A tryptophan is the only aromatic residue at this binding site on a HutD-family protein from Rhodanobacteraceae. It sits on a strand, in a surface that otherwise mixes leucines and prolines with arginines and aspartates.

The target sequence is: MSAGPIPVDAWPGGPATSAGEALHPLFGTVTGEPPQGTDDWHWQLALHTLAAGAELPTGPAEPGQITPLDAPLQLHQHDGHSRALLRLQVARGPFTGRALAAEATRVVSLRIREGVAAELIARPLQGPMLLPTGARWMAWLLAGRAEVQWGDTRWPLPVDRPMWLPDDNARRLRIDGGGEVLLLKIDARGVDPLTLDTLG

The starting design, an 85-residue helical minibinder, is: MRRRLTDEDFERYFRLVLIYFRRRYGELDEEERRILREIFEVLFYLARRGDRRAYRDYLEYRLDNGFLMEDDVPFFRALYDRMRR

This is the structural model for those sequences.
Amino acid sequence: MSAGPIPVDAWPGGPATSAGEALHPLFGTVTGEPPQGTDDWHWQLALHTLAAGAELPTGPAEPGQITPLDAPLQLHQHDGHSRALLRLQVARGPFTGRALAAEATRVVSLRIREGVAAELIARPLQGPMLLPTGARWMAWLLAGRAEVQWGDTRWPLPVDRPMWLPDDNARRLRIDGGGEVLLLKIDARGVDPLTLDTLG
Amino acid sequence: MRRRLTDEDFERYFRLVLIYFRRRYGELDEEERRILREIFEVLFYLARRGDRRAYRDYLEYRLDNGFLMEDDVPFFRALYDRMRR
Repeated sequence: MSAGPIPVDAWPGGPATSAGEALHPLFGTVTGEPPQGTDDWHWQLALHTLAAGAELPTGPAEPGQITPLDAPLQLHQHDGHSRALLRLQVARGPFTGRALAAEATRVVSLRIREGVAAELIARPLQGPMLLPTGARWMAWLLAGRAEVQWGDTRWPLPVDRPMWLPDDNARRLRIDGGGEVLLLKIDARGVDPLTLDTLG
Repeated sequence: MRRRLTDEDFERYFRLVLIYFRRRYGELDEEERRILREIFEVLFYLARRGDRRAYRDYLEYRLDNGFLMEDDVPFFRALYDRMRR
């Protein structure tokens, strides 16, 4: 059977959660394959369900990038300054302070090890959105209605269920529809961007 | 005397845009080429006027409202400079 978008919870490291705590993280490599050992991961994607008054779990480390999916987070820095991180705004690390949920909210976090090119992208979907080849993509349709086109094949995206998109550098990948989408982009390290000078 | 951008210039530069998109995204269908042409019609007009701020603002609009990805912006900024040369 031809492969289509795959739900994230079918990816190794599937779901298990404590109420109001971080979900089991998904781990992967730059190629998007599951890690072979304990220290073989390059990125970690996690969904945290925070009760009102809870803090996003913080190591000294490395959420790297975070975005709230529902109510805002309040970001407090070590120097006493604070700001709101609104729904679907992506904050990029390093983080030096605390992230507090005044109201219950879900938060996506992306941790990235050295030299890894991965990023969260939150944006409106208003018609066709082409996805560059050479990267691995996850799409999470948060609201609205959309389909994925991969070559000549089309699949509807389920609302509010993250999906790994087909990984084929030879076929065009696009998302078409309307709504709100959260994307995870995973690049191979060392790929030079196309510029006007490289085209001649 | 400032060199004026012509209809032939539009087609020449749009061909570069199509080459860039084909290499980055793969072969475009007719709908995608039409959308890209409409976007470039605005960008070309703004470059013809020399309105760098409006050109940048339109790129940001297209990022917020679909179709373009942030990684496309450097290409279009360099293209502005070439069109103004």

All structures and binding outcomes here are computed, and none is measured. Each step makes one change to the binder and compares the result with the parent, the best design up to that point.

Step 1 changes Y to F at position 25, in helix 1, where the tyrosine rests against target L130, L131 and P132. What does this do to the interaction with the target?

Prediction: It loosens the interaction, so the parent stays. F25 keeps the same neighbours. Elsewhere, binder F67 gains a backbone hydrogen bond with target P128, while binder I35 loses touch with that proline. These shifts do not clearly explain the loss.

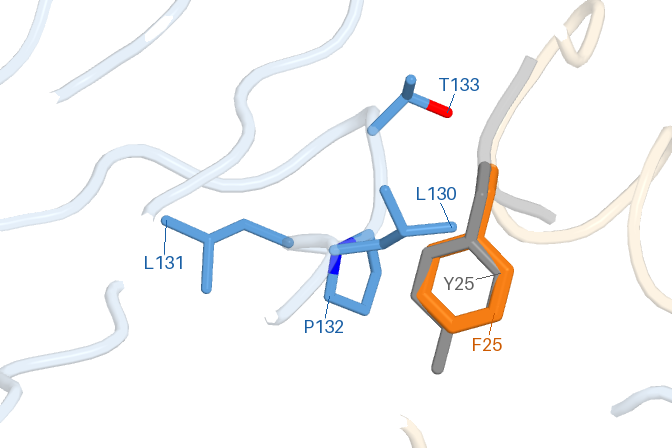
Y to F at position 25 beside target L130, L131, P132 and T133, with the old side chain gray, the new one orange and target residues blue. The close-ups each come from a single predicted structure, whose polar contacts are dashed; the text counts only contacts that most of the models share.

Step 2 changes M to G at position 1, the binder's N-terminus, which has no lasting contact with the target. Would this compromise the binder's hold?

Prediction: Unlikely; the hold probably stays the same, and the parent is kept. Glycine makes no steady contact either, so this position seems to lie outside the interface.

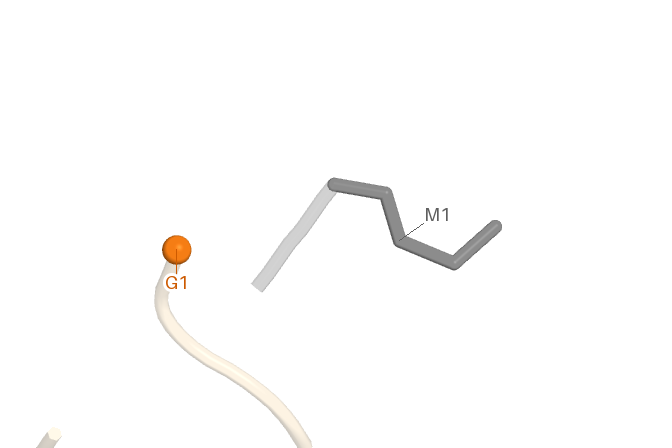
M to G at position 1, with the old binder laid onto the new pose and no target residue near enough to draw.

Step 3 changes M to W at position 69, in the loop between helices 3 and 4. The methionine lies against target M129 and W137. Is binding gained or reduced?

Prediction: Gained, and this variant becomes the parent. W69 keeps those partners, reaches target I121, R123, L131, P132 and L183, and hydrogen-bonds to the backbone of target L130. The broad indole probably fills a largely hydrophobic pocket that methionine only partly occupies, with its NH supplying a polar anchor.

Nearby, binder R24 no longer sits close to the like-charged target K185. The gain comes despite losing binder D71's salt bridge to that lysine and binder L63's backbone hydrogen bond to target R123.

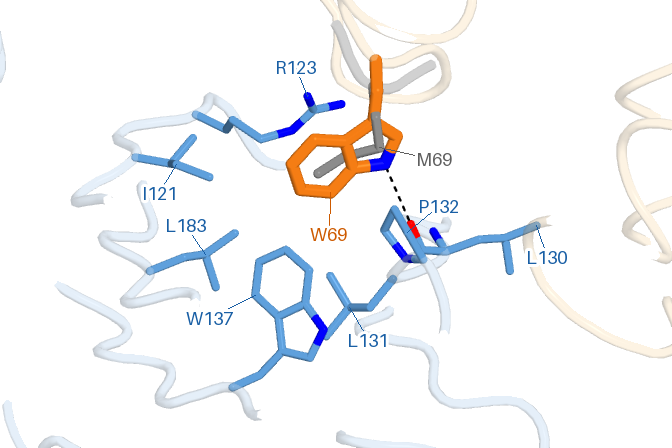
M to W at position 69, among target I121, R123, L130, L131, P132, W137 and L183.

Step 4 changes E to R at position 27, in the loop after helix 1, where the glutamate only grazes target R172. Would you expect this to destabilise the complex?

Prediction: No, stability likely stays the same, and the parent stands. R27 also just brushes target R172. The side chain is probably too loosely engaged for its charge to matter.

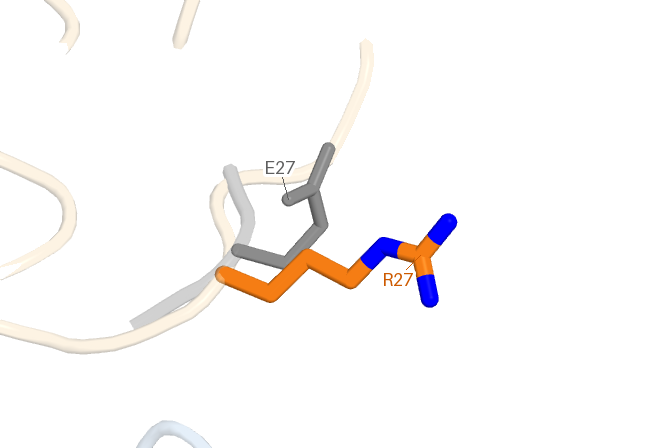
E to R at position 27, with no target residue close enough to show.

Step 5 changes W to L at position 69. The loop tryptophan occupies the pocket around target M129, L131 and W137 and bonds to the backbone of target L130. How would you characterise the binding outcome?

Prediction: Impaired binding, so W69 is retained. L69 touches only target P132 and cannot make the side-chain hydrogen bond. Binder R24 also returns to the vicinity of target K185. Since methionine and leucine both fall short, being hydrophobic seems insufficient here; the indole's size, its NH or both probably matter.

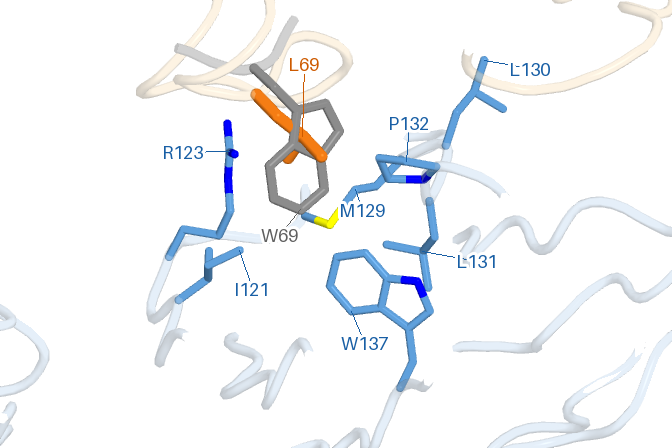
W to L at position 69, with target I121, R123, M129, L130, L131, P132 and W137.

Step 6 changes F to R at position 21, in helix 1, where the ring makes only glancing contact with target L130. Is the variant a weaker or stronger partner?

Prediction: Much weaker, it appears, and the parent stays. The variant cannot be placed reliably on the target, so there are no new contacts to read. F21 may support the binder's own helical packing, or a charge may be unwelcome beside the target's leucine.

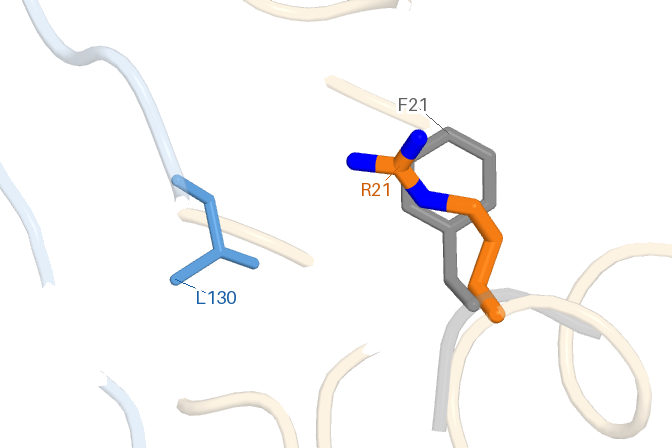
F to R at position 21, next to target L130.

Step 7 changes Y to M at position 25, replacing the helix 1 ring that covers target L130, L131 and P132. What happens to the interaction?

Prediction: It loosens greatly, and the change is dropped. No trustworthy bound arrangement emerges. A flexible methionine may be a poor substitute for a flat, rigid ring on this patch.

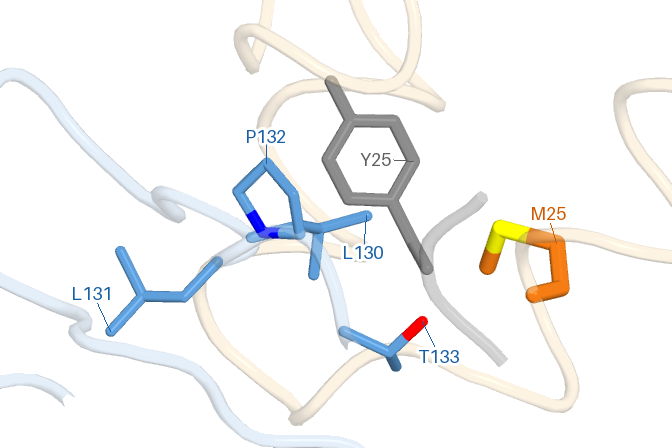
Y to M at position 25, with the variant laid onto the earlier design's pose near target L130, L131, P132 and T133.

Step 8 changes N to Q at position 65, in helix 3. The asparagine touches target Q126 and hydrogen-bonds to it. Is this likely to compromise the hold?

Prediction: Unlikely; the hold is probably much the same, and the parent remains. The longer Q65 loses the bond and only skims target Q126, while binder R23 slips off target L194. The bond may be worth little because water can satisfy these amides instead.

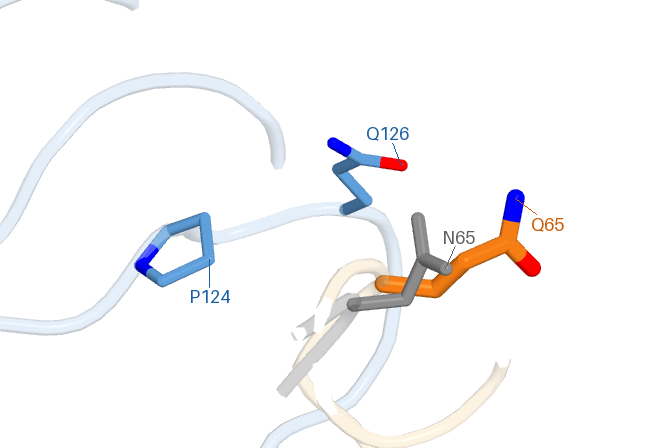
N to Q at position 65, beside target P124 and Q126.

Step 9 changes L to M at position 68, a loop residue whose backbone hydrogen-bonds to target R123. Does binding rise or fall?

Prediction: Neither; it is essentially unchanged, so L68 stays. M68 makes the same backbone bond, and a similarly sized hydrophobic side chain presumably preserves the loop's shape.

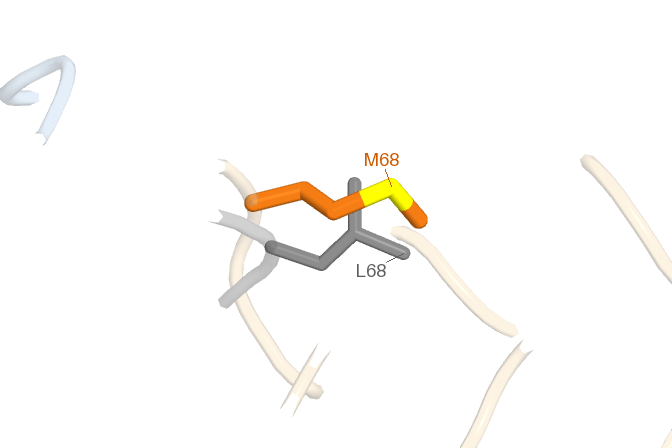
L to M at position 68, with no target residue within drawing range.

Step 10 changes Y to F at position 20, in helix 1, where the tyrosine leans on target L194 and L199. Would you expect a less stable complex?

Prediction: No, stability is likely about the same, and the parent is kept. F20 meets the same leucines, which suggests that the ring makes the contact and the hydroxyl adds little.

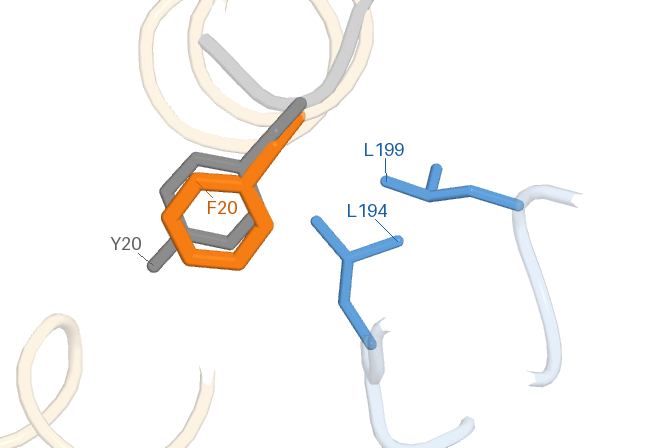
Y to F at position 20, against target L194 and L199.

Step 11 changes Y to F at position 25, now in a parent carrying W69. The tyrosine still rests on target L130, L131 and P132. How would you describe the effect on binding?

Prediction: Improved binding, making this the new parent. F25 keeps the same partners, binder N65 gains a backbone hydrogen bond with target Q126, and binder E31 is no longer close to the like-charged target D176.

The same change is unfavourable in step 1, and the two parents differ only at position 69. W69 also touches target L131 and P132, so it may make the shared patch better suited to a ring without a hydroxyl, though the contacts do not establish this. A change rejected in one background can deserve another try in a different one.

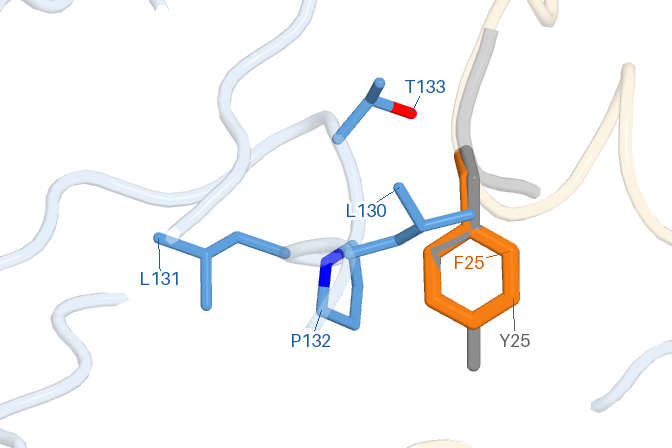
Y to F at position 25, shown with target L130, L131, P132 and T133.

Step 12 changes E to H at position 32, in helix 2. The glutamate lies against target L130 and forms salt bridges with target R172 and R174. Does this make a weaker or stronger partner?

Prediction: Far weaker, it appears, so E32 stays. H32 still touches target L130 and hydrogen-bonds to target R174, but the salt bridges are gone, and binder E31 is again near target D176. A mostly neutral histidine probably cannot replace a carboxylate facing these arginines.

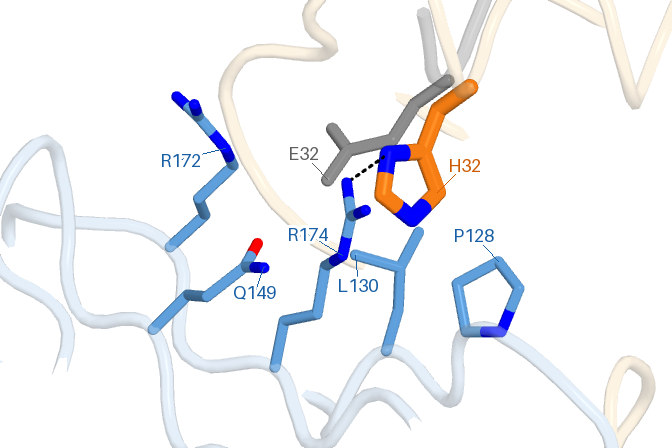
E to H at position 32, with target P128, L130, Q149, R172 and R174.

Step 13 changes E to L at position 32, the same helix 2 glutamate that meets target L130 and pairs with target R172 and R174. What does this do to the interaction?

Prediction: It loosens it sharply, and the parent is retained. L32 lies against target L130 and R174 without any salt bridge. Binder W69 loses contact with target M129, and binder E31 again nears target D176. Histidine and leucine both keep much of the packing, which points to the negative charge as the missing ingredient.

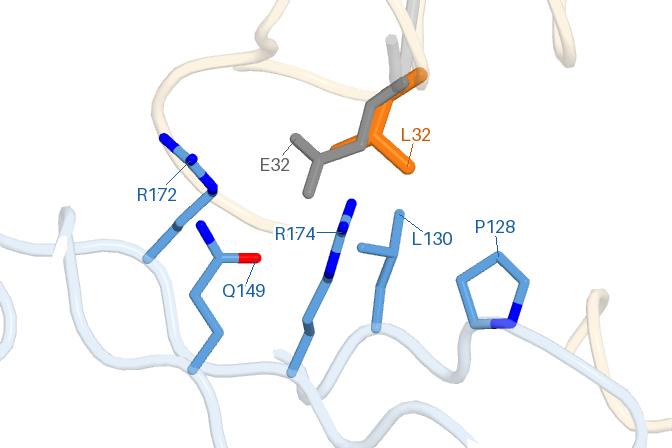
E to L at position 32, with target P128, L130, Q149, R172 and R174.

Step 14 changes E to R at position 31, in helix 2, where the glutamate forms a salt bridge with target R174. Would this compromise the binder's hold?

Prediction: Unlikely; the hold probably tightens, and the variant becomes the parent. R31 gives up that bridge, pairs with target D176 and lies against target P128. Target R174 now hydrogen-bonds to the backbones of binder F25 and E27, and binder F67 gains contact with target L130. The charge reversal probably works because this position can reach either charge, and R174 has other partners available, including binder E32.

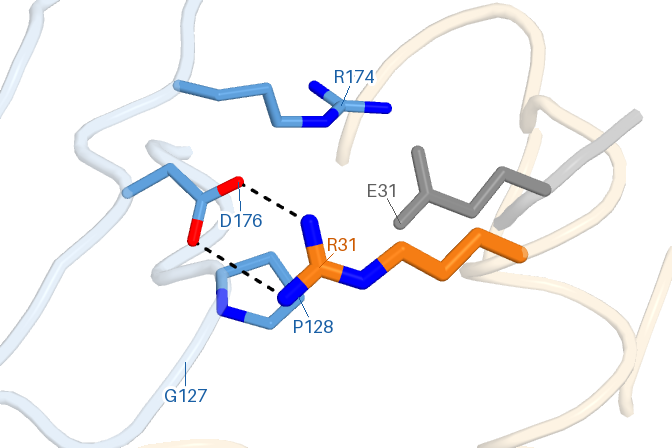
E to R at position 31, near target G127, P128, R174 and D176.

Step 15 changes D to N at position 64, in helix 3, where the aspartate scarcely reaches target P124. Is binding gained or reduced?

Prediction: Neither, to any notable degree, so the parent stands. N64 is just as marginal a contact, and the charge it removes has no evident partner on the target.

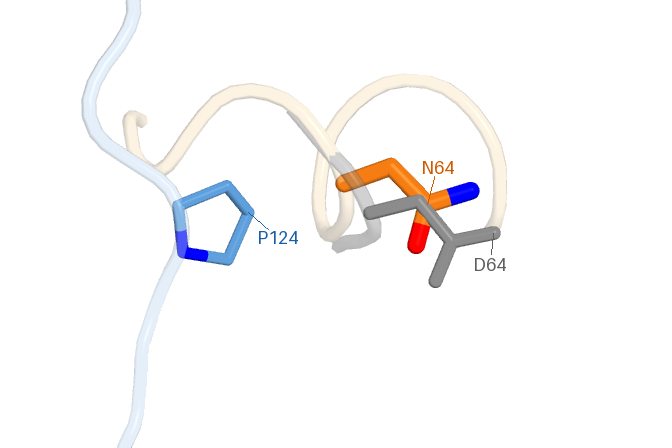
D to N at position 64, beside target P124.

Step 16 changes L to E at position 68, the loop residue that bonds to target R123 through its backbone. Should this destabilise the complex?

Prediction: Yes, the complex is likely severely destabilised, and L68 is kept. The variant has no dependable bound structure, despite offering an acid near an arginine. Since methionine is tolerated, a hydrophobic side chain may be needed to brace the loop that presents binder W69.

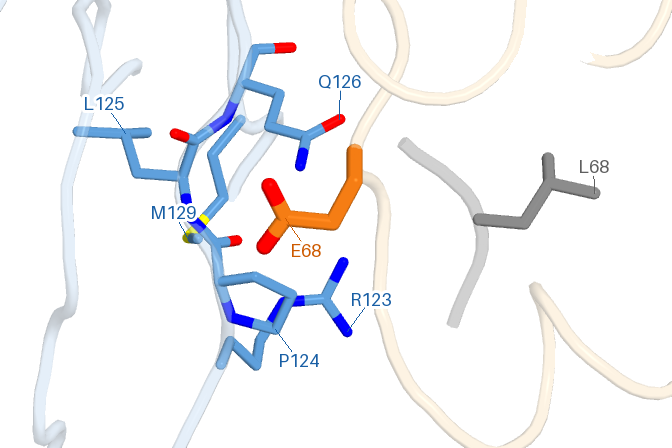
L to E at position 68, with the variant laid onto the earlier design's pose near target R123, P124, L125, Q126 and M129.

The best design overall comes from step 14 and carries M to W at position 69, Y to F at position 25 and E to R at position 31. It is predicted to bind far better than the starting design, and its modelled interface is confident.

Its sequence is: MRRRLTDEDFERYFRLVLIYFRRRFGELDERERRILREIFEVLFYLARRGDRRAYRDYLEYRLDNGFLWEDDVPFFRALYDRMRR

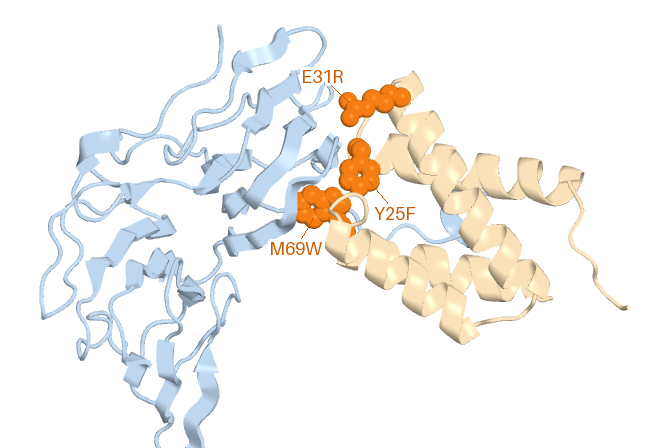
The whole final complex, with the target pale blue, the binder pale orange and the side chains that differ from the start as orange spheres.

For this target, the predictions favor a binder that covers the hydrophobic stretch from target M129 to P132 with aromatic rings. Binder position 69 does best with tryptophan, which reaches target W137 and bonds to the backbone of target L130. Position 25 prefers phenylalanine once that tryptophan is present. Next to this patch they favor matched charges: glutamate at binder position 32 for target R172 and R174, and arginine at position 31 for target D176.

Binder Y20, R23, F75, A78, L79 and R82 cover the target's C-terminal leucines, L194, L196 and L199. Of these binder positions only 20 is tested, and either tyrosine or phenylalanine serves. Positions 1, 27, 64 and 65 tolerate the changes tried.

The predictions argue against smaller aliphatic side chains at binder position 69, methionine at 25 and loss of the acid at 32. They also favor keeping positions 21 and 68 hydrophobic, since the charged replacements tried there are very costly even though the original side chains make little direct contact with the target.